# Tuning a nanobody against a Sphingomonadales chemotaxis protein

The target is a chemotaxis protein from Sphingomonadales, possibly a single domain of it.

Target sequence: MSAPAISVASPELGEALAGELERASRLLGELAFELGSDETTLRRHLTGLQSIDHVTQIMLNIATVLRAGEGTDQLAGVTLEDVAGRLRASLN

Starting nanobody, numbered sequentially along the chain: QVQLVESGGGLVQAGGSLRLSCAASGSIFSALLMGWYRQAPGKQRELVATIFSGGNTGYADSVKGRFTISRDNAKNTVYLQMNSLKPEDTAVYYCRHLLYDGGDWEIYWGQGTQVTVSS

All structures and binding effects here come from computation, and none has been measured.

## 1. T50I

Problem: Binder T50, in CDR2, rests against target F33. Is the mutation T50I worth making?

Solution: Probably, yes. A gain in binding is predicted. I50 touches target A32 as well as F33, and binder N56 gains a hydrogen bond to target T56. A fully nonpolar side chain likely suits this hydrophobic patch better than threonine. This candidate becomes the template, the best design so far, on which further mutations are made.

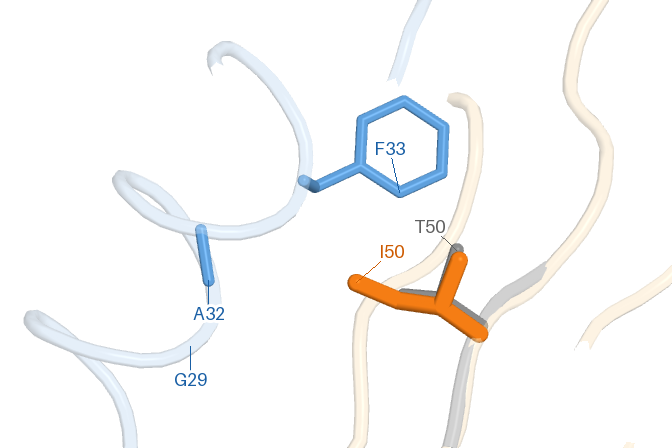
T50I beside target G29, A32 and F33, with the old side chain gray, the new one orange and target residues blue. Throughout, dashed lines are the polar contacts of just the one model drawn; the text counts only contacts that most of the models share.

## 2. N56L

Problem: Binder N56, in CDR2, hydrogen-bonds to the target's S25 backbone and to its T56, which it also lies against. Should N56L keep, gain or lose binding?

Solution: It is likely to keep it. Leucine gives up those bonds and nestles against target L28, G29 and T56. Binder K64 gains a salt bridge to target E30, while binder F52 loses target I52. The gains and losses seem to cancel, and the template stays.

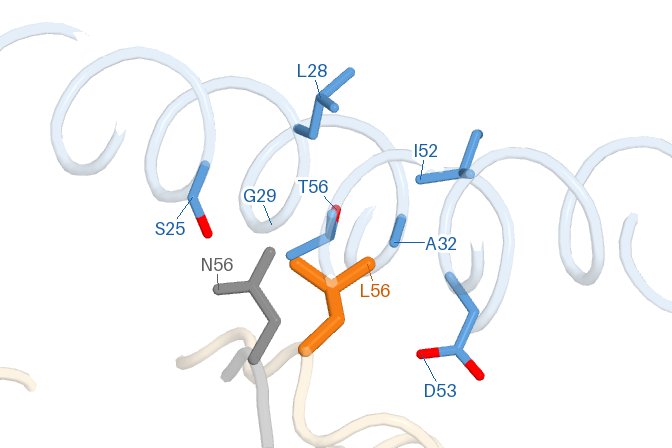
N56L with target S25, L28, G29, A32, I52, D53 and T56.

## 3. Y59F

Problem: Binder Y59, in CDR2, only grazes target F33. Claim: the Y59F candidate and the template bind about equally. True or false?

Solution: True, as predicted. Phenylalanine grazes F33 too, so the hydroxyl apparently adds little to the interface. Y59 stays.

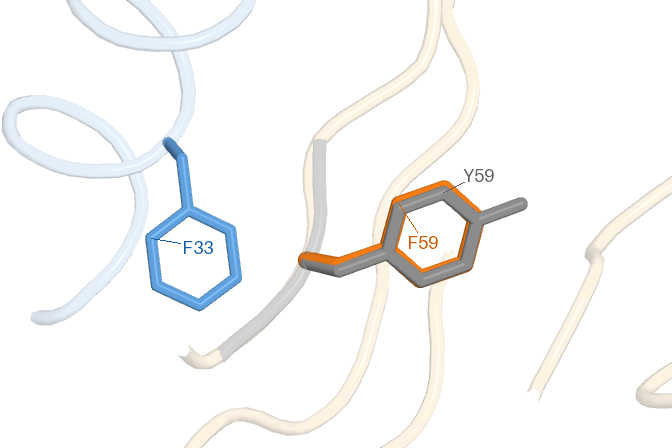
Y59F near target F33.

## 4. F52M

Problem: Binder F52, in CDR2, sits against target A32, L49, I52 and D53. Is F52M worth it?

Solution: Probably, yes; binding is predicted to improve. Methionine keeps the same partners, while binder L33 now reaches target L49 and binder N56 reaches target G29. A flexible chain may fit this mostly hydrophobic site better than a rigid ring, letting its neighbours settle closer. M52 joins the template.

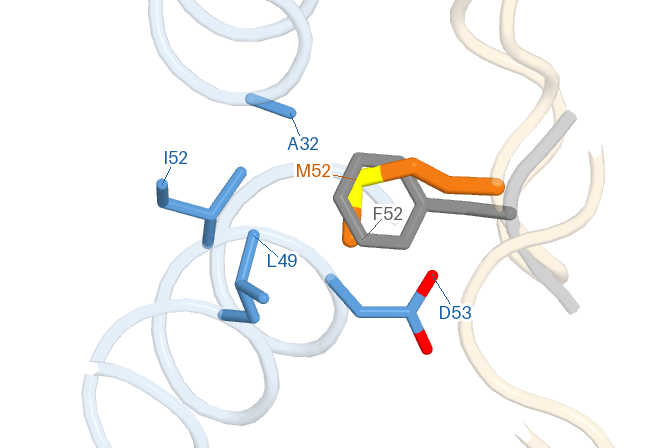
F52M among target A32, L49, I52 and D53.

## 5. G58L

Problem: Binder G58, in CDR2, brushes target G29 and F33. Is G58L expected to keep, gain or lose binding?

Solution: It is expected to lose a great deal. Leucine presses against target G29, E30 and F33, but binder Y37 loses its hydrogen bond to the target's S37 backbone, binder L47 loses target S37, and binder M52 loses target I52. The added bulk may wedge the surfaces apart. G58 stays.

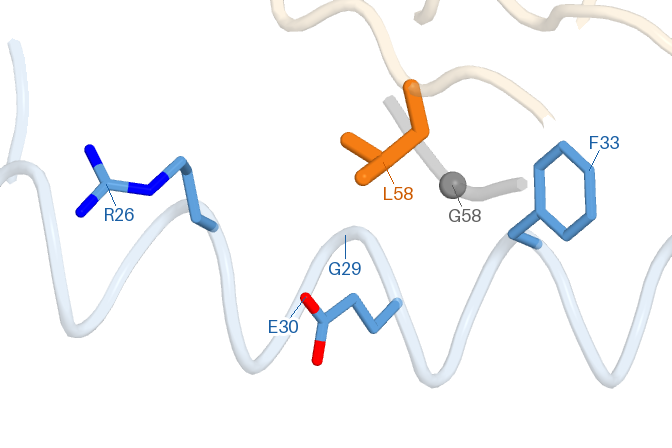
G58L with target R26, G29, E30 and F33.

## 6. G58D

Problem: Binder G58 has no side chain and only skims target G29 and F33. Claim: G58D binds about as well as the template. True or false?

Solution: False; it is predicted to bind worse. Aspartate meets target E30 and F33, and binder Y37 again loses its bond to target S37. Crowding is a plausible cause, perhaps compounded by placing an acid beside E30. The template is unchanged.

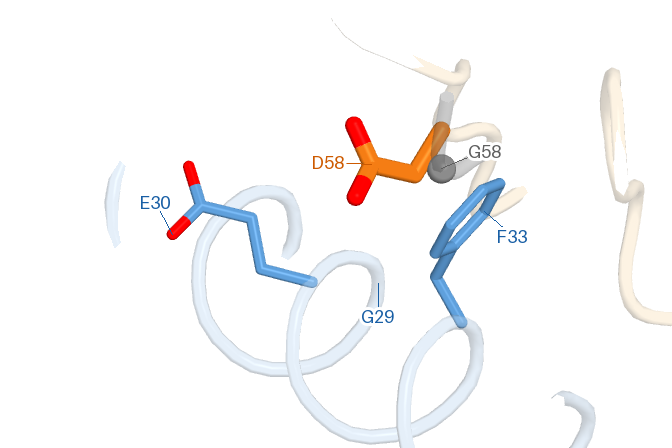
G58D with target G29, E30 and F33.

## 7. G54A

Problem: Binder G54, in CDR2, hydrogen-bonds through its backbone to target D53. Is G54A worth making?

Solution: Probably, yes. Stronger binding is predicted. Alanine keeps the backbone bond and adds contact with target T56, although binder S53 loses its side-chain bond to target D53. The methyl group likely fills a small gap and may steady the loop. A54 is carried forward with I50 and M52.

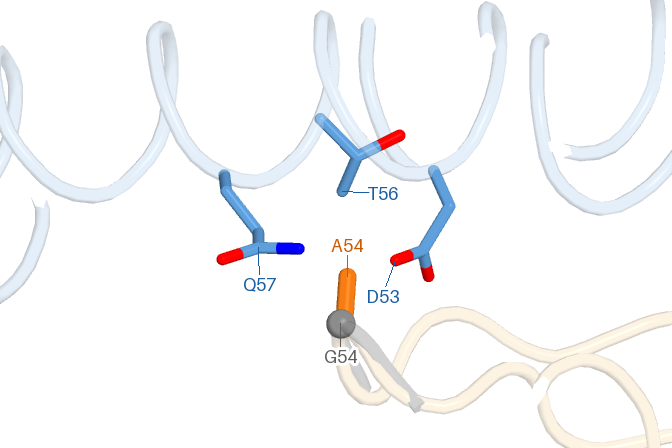
G54A with target D53, T56 and Q57.

## 8. G58K

Problem: Binder G58 still lies lightly against target G29 and F33. Would G58K keep, gain or lose binding?

Solution: A large loss is predicted. Lysine contacts target G29, E30 and F33 and forms a salt bridge with E30, and binder S53 regains its bond to target D53. However, binder L33 and M52 both lose target L49, and binder Y37 loses its bond to target S37. A favorable charge apparently cannot make up for the crowding, so G58 remains.

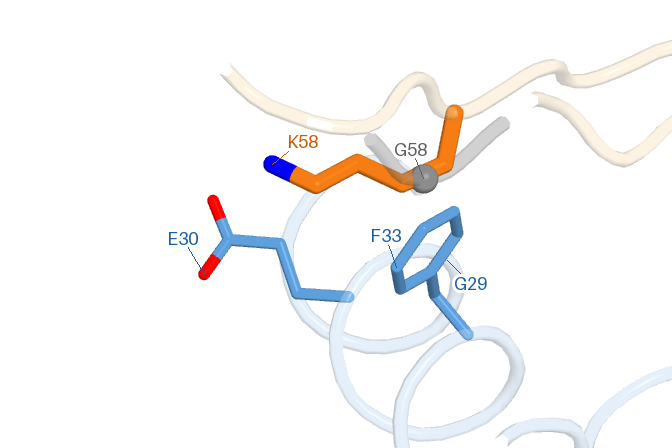
G58K with target G29, E30 and F33.

## 9. Y59F

Problem: In a template that now carries M52 and A54, binder Y59 still grazes target F33. Claim: Y59F binds about as well as this template. True or false?

Solution: True; the predictions are about equal. F59 makes the same faint contact, again suggesting that the hydroxyl is dispensable. The template keeps Y59.

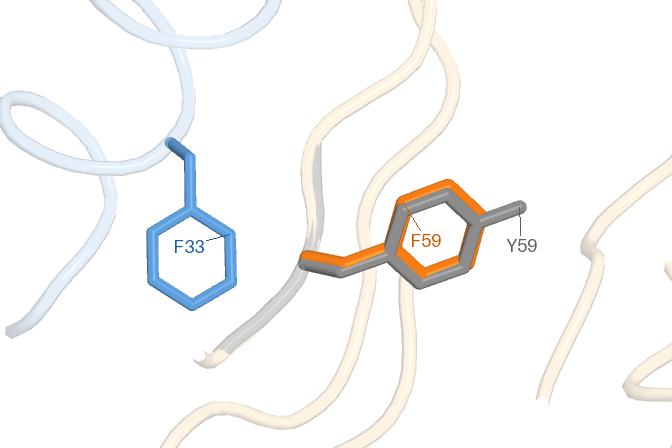
Y59F on the updated template, near target F33.

## 10. T57Q

Problem: Binder T57, in CDR2, has only glancing contact with target R26, G29 and E30. Is T57Q worth it?

Solution: Not for binding; no change is expected. The longer glutamine engages those residues no more closely, probably because this position lies at the rim of the interface. T57 stays.

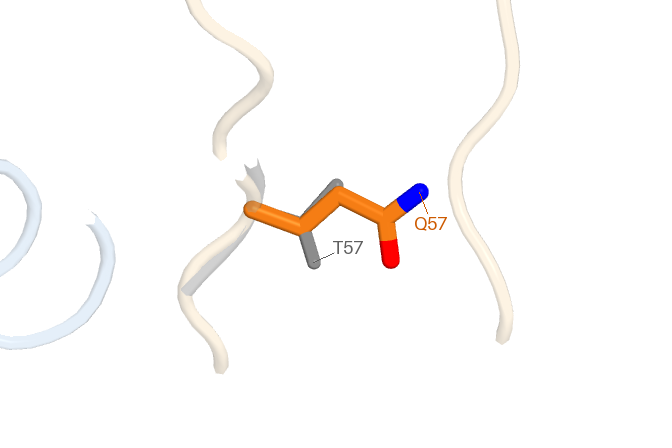
T57Q, with no target residue close enough to be drawn.

## 11. G58I

Problem: Binder G58 brushes target G29 and F33. Is G58I expected to keep, gain or lose binding?

Solution: It is likely to lose binding. Isoleucine rests against both residues, and binder L47 picks up target G36. But binder N56 loses its hydrogen bonds to target S25 and T56, along with its contact with G29. Nonpolar, acidic and basic replacements all fare worse here, which points to a lack of room. Glycine is retained.

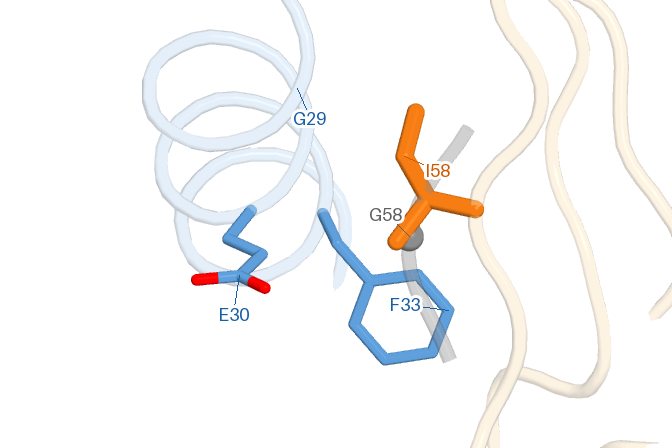
G58I with target G29, E30 and F33.

## 12. L32Y

Problem: Binder L32, in CDR1, lies against target L49, Q50 and D53. Claim: L32Y and the template bind about equally. True or false?

Solution: False; weaker binding is predicted. Tyrosine touches target Q50 and D53 and hydrogen-bonds to Q50, but leaves L49. Binder L47 and W105 gain contacts, yet binder Y37 and R96 lose backbone partners at target S37 and G36, respectively, and binder I107 loses target E39. Leucine's fit against L49 may help seat the whole binder. L32 stays.

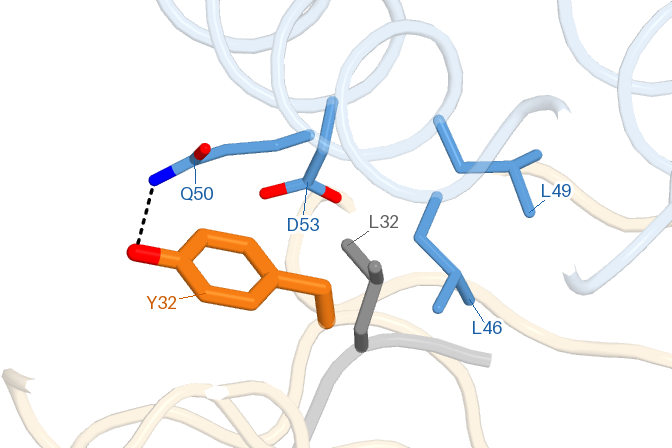
L32Y with target L46, L49, Q50 and D53.

## 13. S53A

Problem: Binder S53, in CDR2, hydrogen-bonds to target D53 through its backbone. Is S53A worth making?

Solution: Not for binding, which is predicted to stay about the same. Alanine keeps the backbone bond, so the serine hydroxyl seems unnecessary in this template. The mutation is not carried forward.

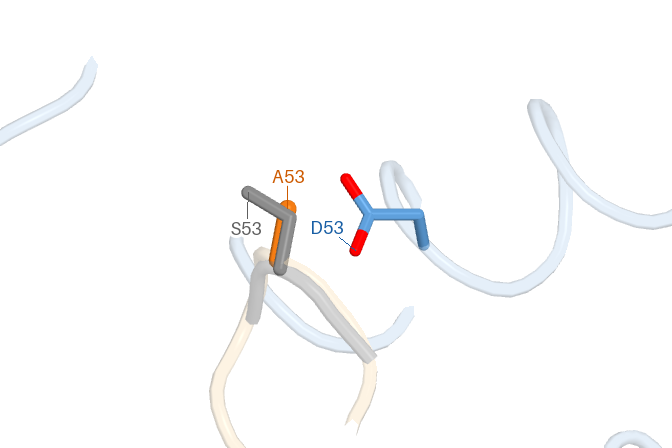
S53A beside target D53.

## 14. S53N

Problem: Binder S53 holds target D53 by a backbone hydrogen bond. Should S53N keep, gain or lose binding?

Solution: It is likely to keep it. Asparagine retains that bond and adds a side-chain bond to target D53, while binder E106 forms a salt bridge with target R43. The contacts do not explain why these additions bring no predicted gain. S53 stays.

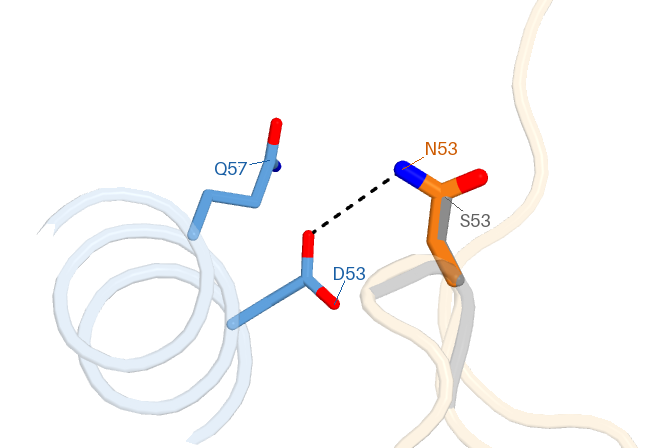
S53N with target D53 and Q57.

## 15. L33G

Problem: Binder L33, in CDR1, leans on target L49. Claim: L33G binds about as well as the template. True or false?

Solution: False; it is predicted to bind far worse. Glycine makes no steady contact with the target, and the binder shifts position. Binder S53 regains its side-chain bond to target D53, but binder M52 loses target I52, and binder Y37 and R96 lose their bonds to target S37 and G36, respectively. Leucine probably both covers L49 and supports the surrounding loops. It is kept.

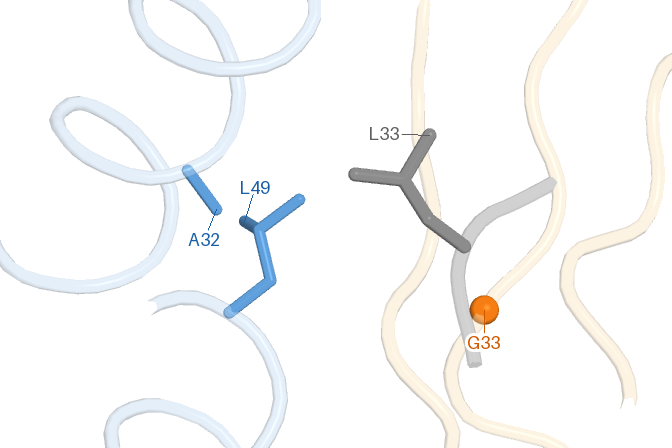
L33G with target A32 and L49.

## 16. S53D

Problem: The backbone of binder S53 is hydrogen-bonded to target D53. Is S53D worth it?

Solution: Not for binding; little change is expected. The backbone bond survives, even with the new aspartate close to the like charge of target D53. Alanine, asparagine and aspartate all match serine, suggesting that the backbone does the work here. The template stands.

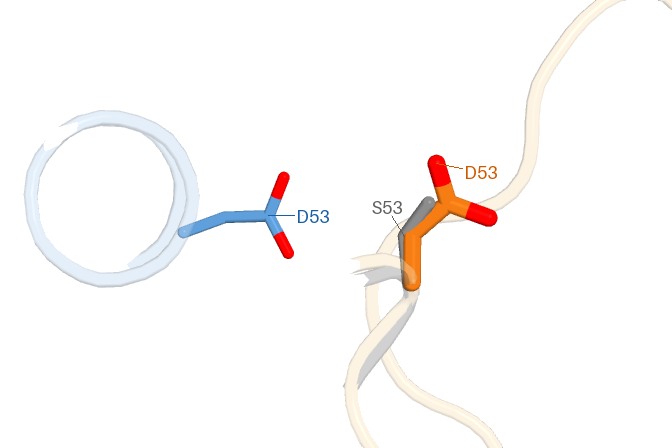
S53D beside target D53.

## 17. L32I

Problem: Binder L32 contacts target L49, Q50 and D53. Would L32I keep, gain or lose binding?

Solution: It is likely to lose binding. Isoleucine leaves target L49 and only skims Q50 and D53. Binder W105 gains target Q50, but binder L33 loses target L49, and the bonds from binder Y37 and R96 to the target backbone break. Since both tyrosine and leucine's own isomer lose L49, shape appears to matter as much as hydrophobicity. L32 stays.

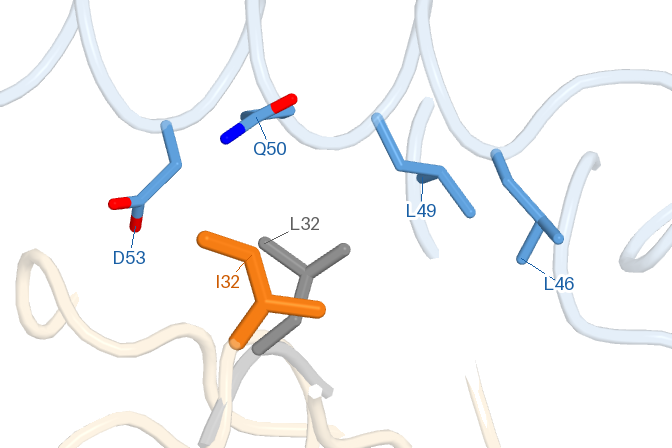
L32I with target L46, L49, Q50 and D53.

## What the predictions favor

The best design combines T50I, F52M and G54A. It is predicted to bind far better than the starting nanobody, and its interface is modelled with confidence.

Final sequence: QVQLVESGGGLVQAGGSLRLSCAASGSIFSALLMGWYRQAPGKQRELVAIIMSAGNTGYADSVKGRFTISRDNAKNTVYLQMNSLKPEDTAVYYCRHLLYDGGDWEIYWGQGTQVTVSS

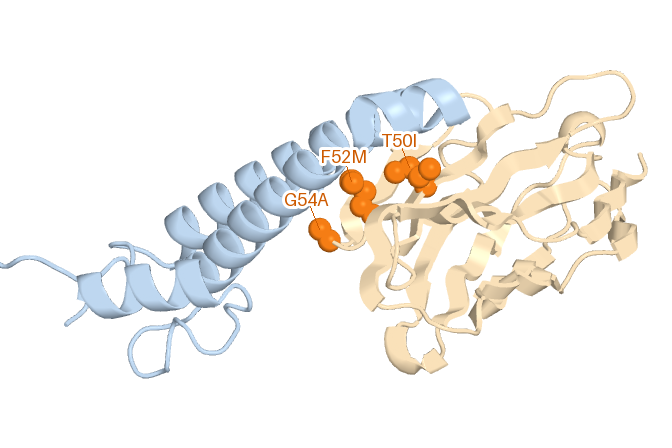
The final complex, with the target pale blue, the binder pale orange and side chains that differ from the start as orange spheres.

The predictions favor closely fitted nonpolar side chains against this largely helical surface: isoleucine at binder position 50 for target A32 and F33, methionine at 52 for target A32, L49 and I52, alanine at 54 for target T56, and leucines at 32 and 33 for target L49.

Around these, binder Y37 and R96 hydrogen-bond to the target backbone at G36 and S37, and one or both lose bonds in most of the weaker candidates. Binder L47 covers target F33 and S37, while L98, W105 and I107 in CDR3 cover target L42 and L46. These residues are never mutated here, so their individual importance is untested.

Binder position 53 tolerates varied side chains while its backbone holds target D53, and the substitutions tried at 56, 57 and 59 make little predicted difference. The predictions disfavor replacing binder G58, reshaping L32 or removing the side chain of L33. Above all, they disfavor a new local contact, even a salt bridge, that comes at the cost of the fit across the rest of the interface.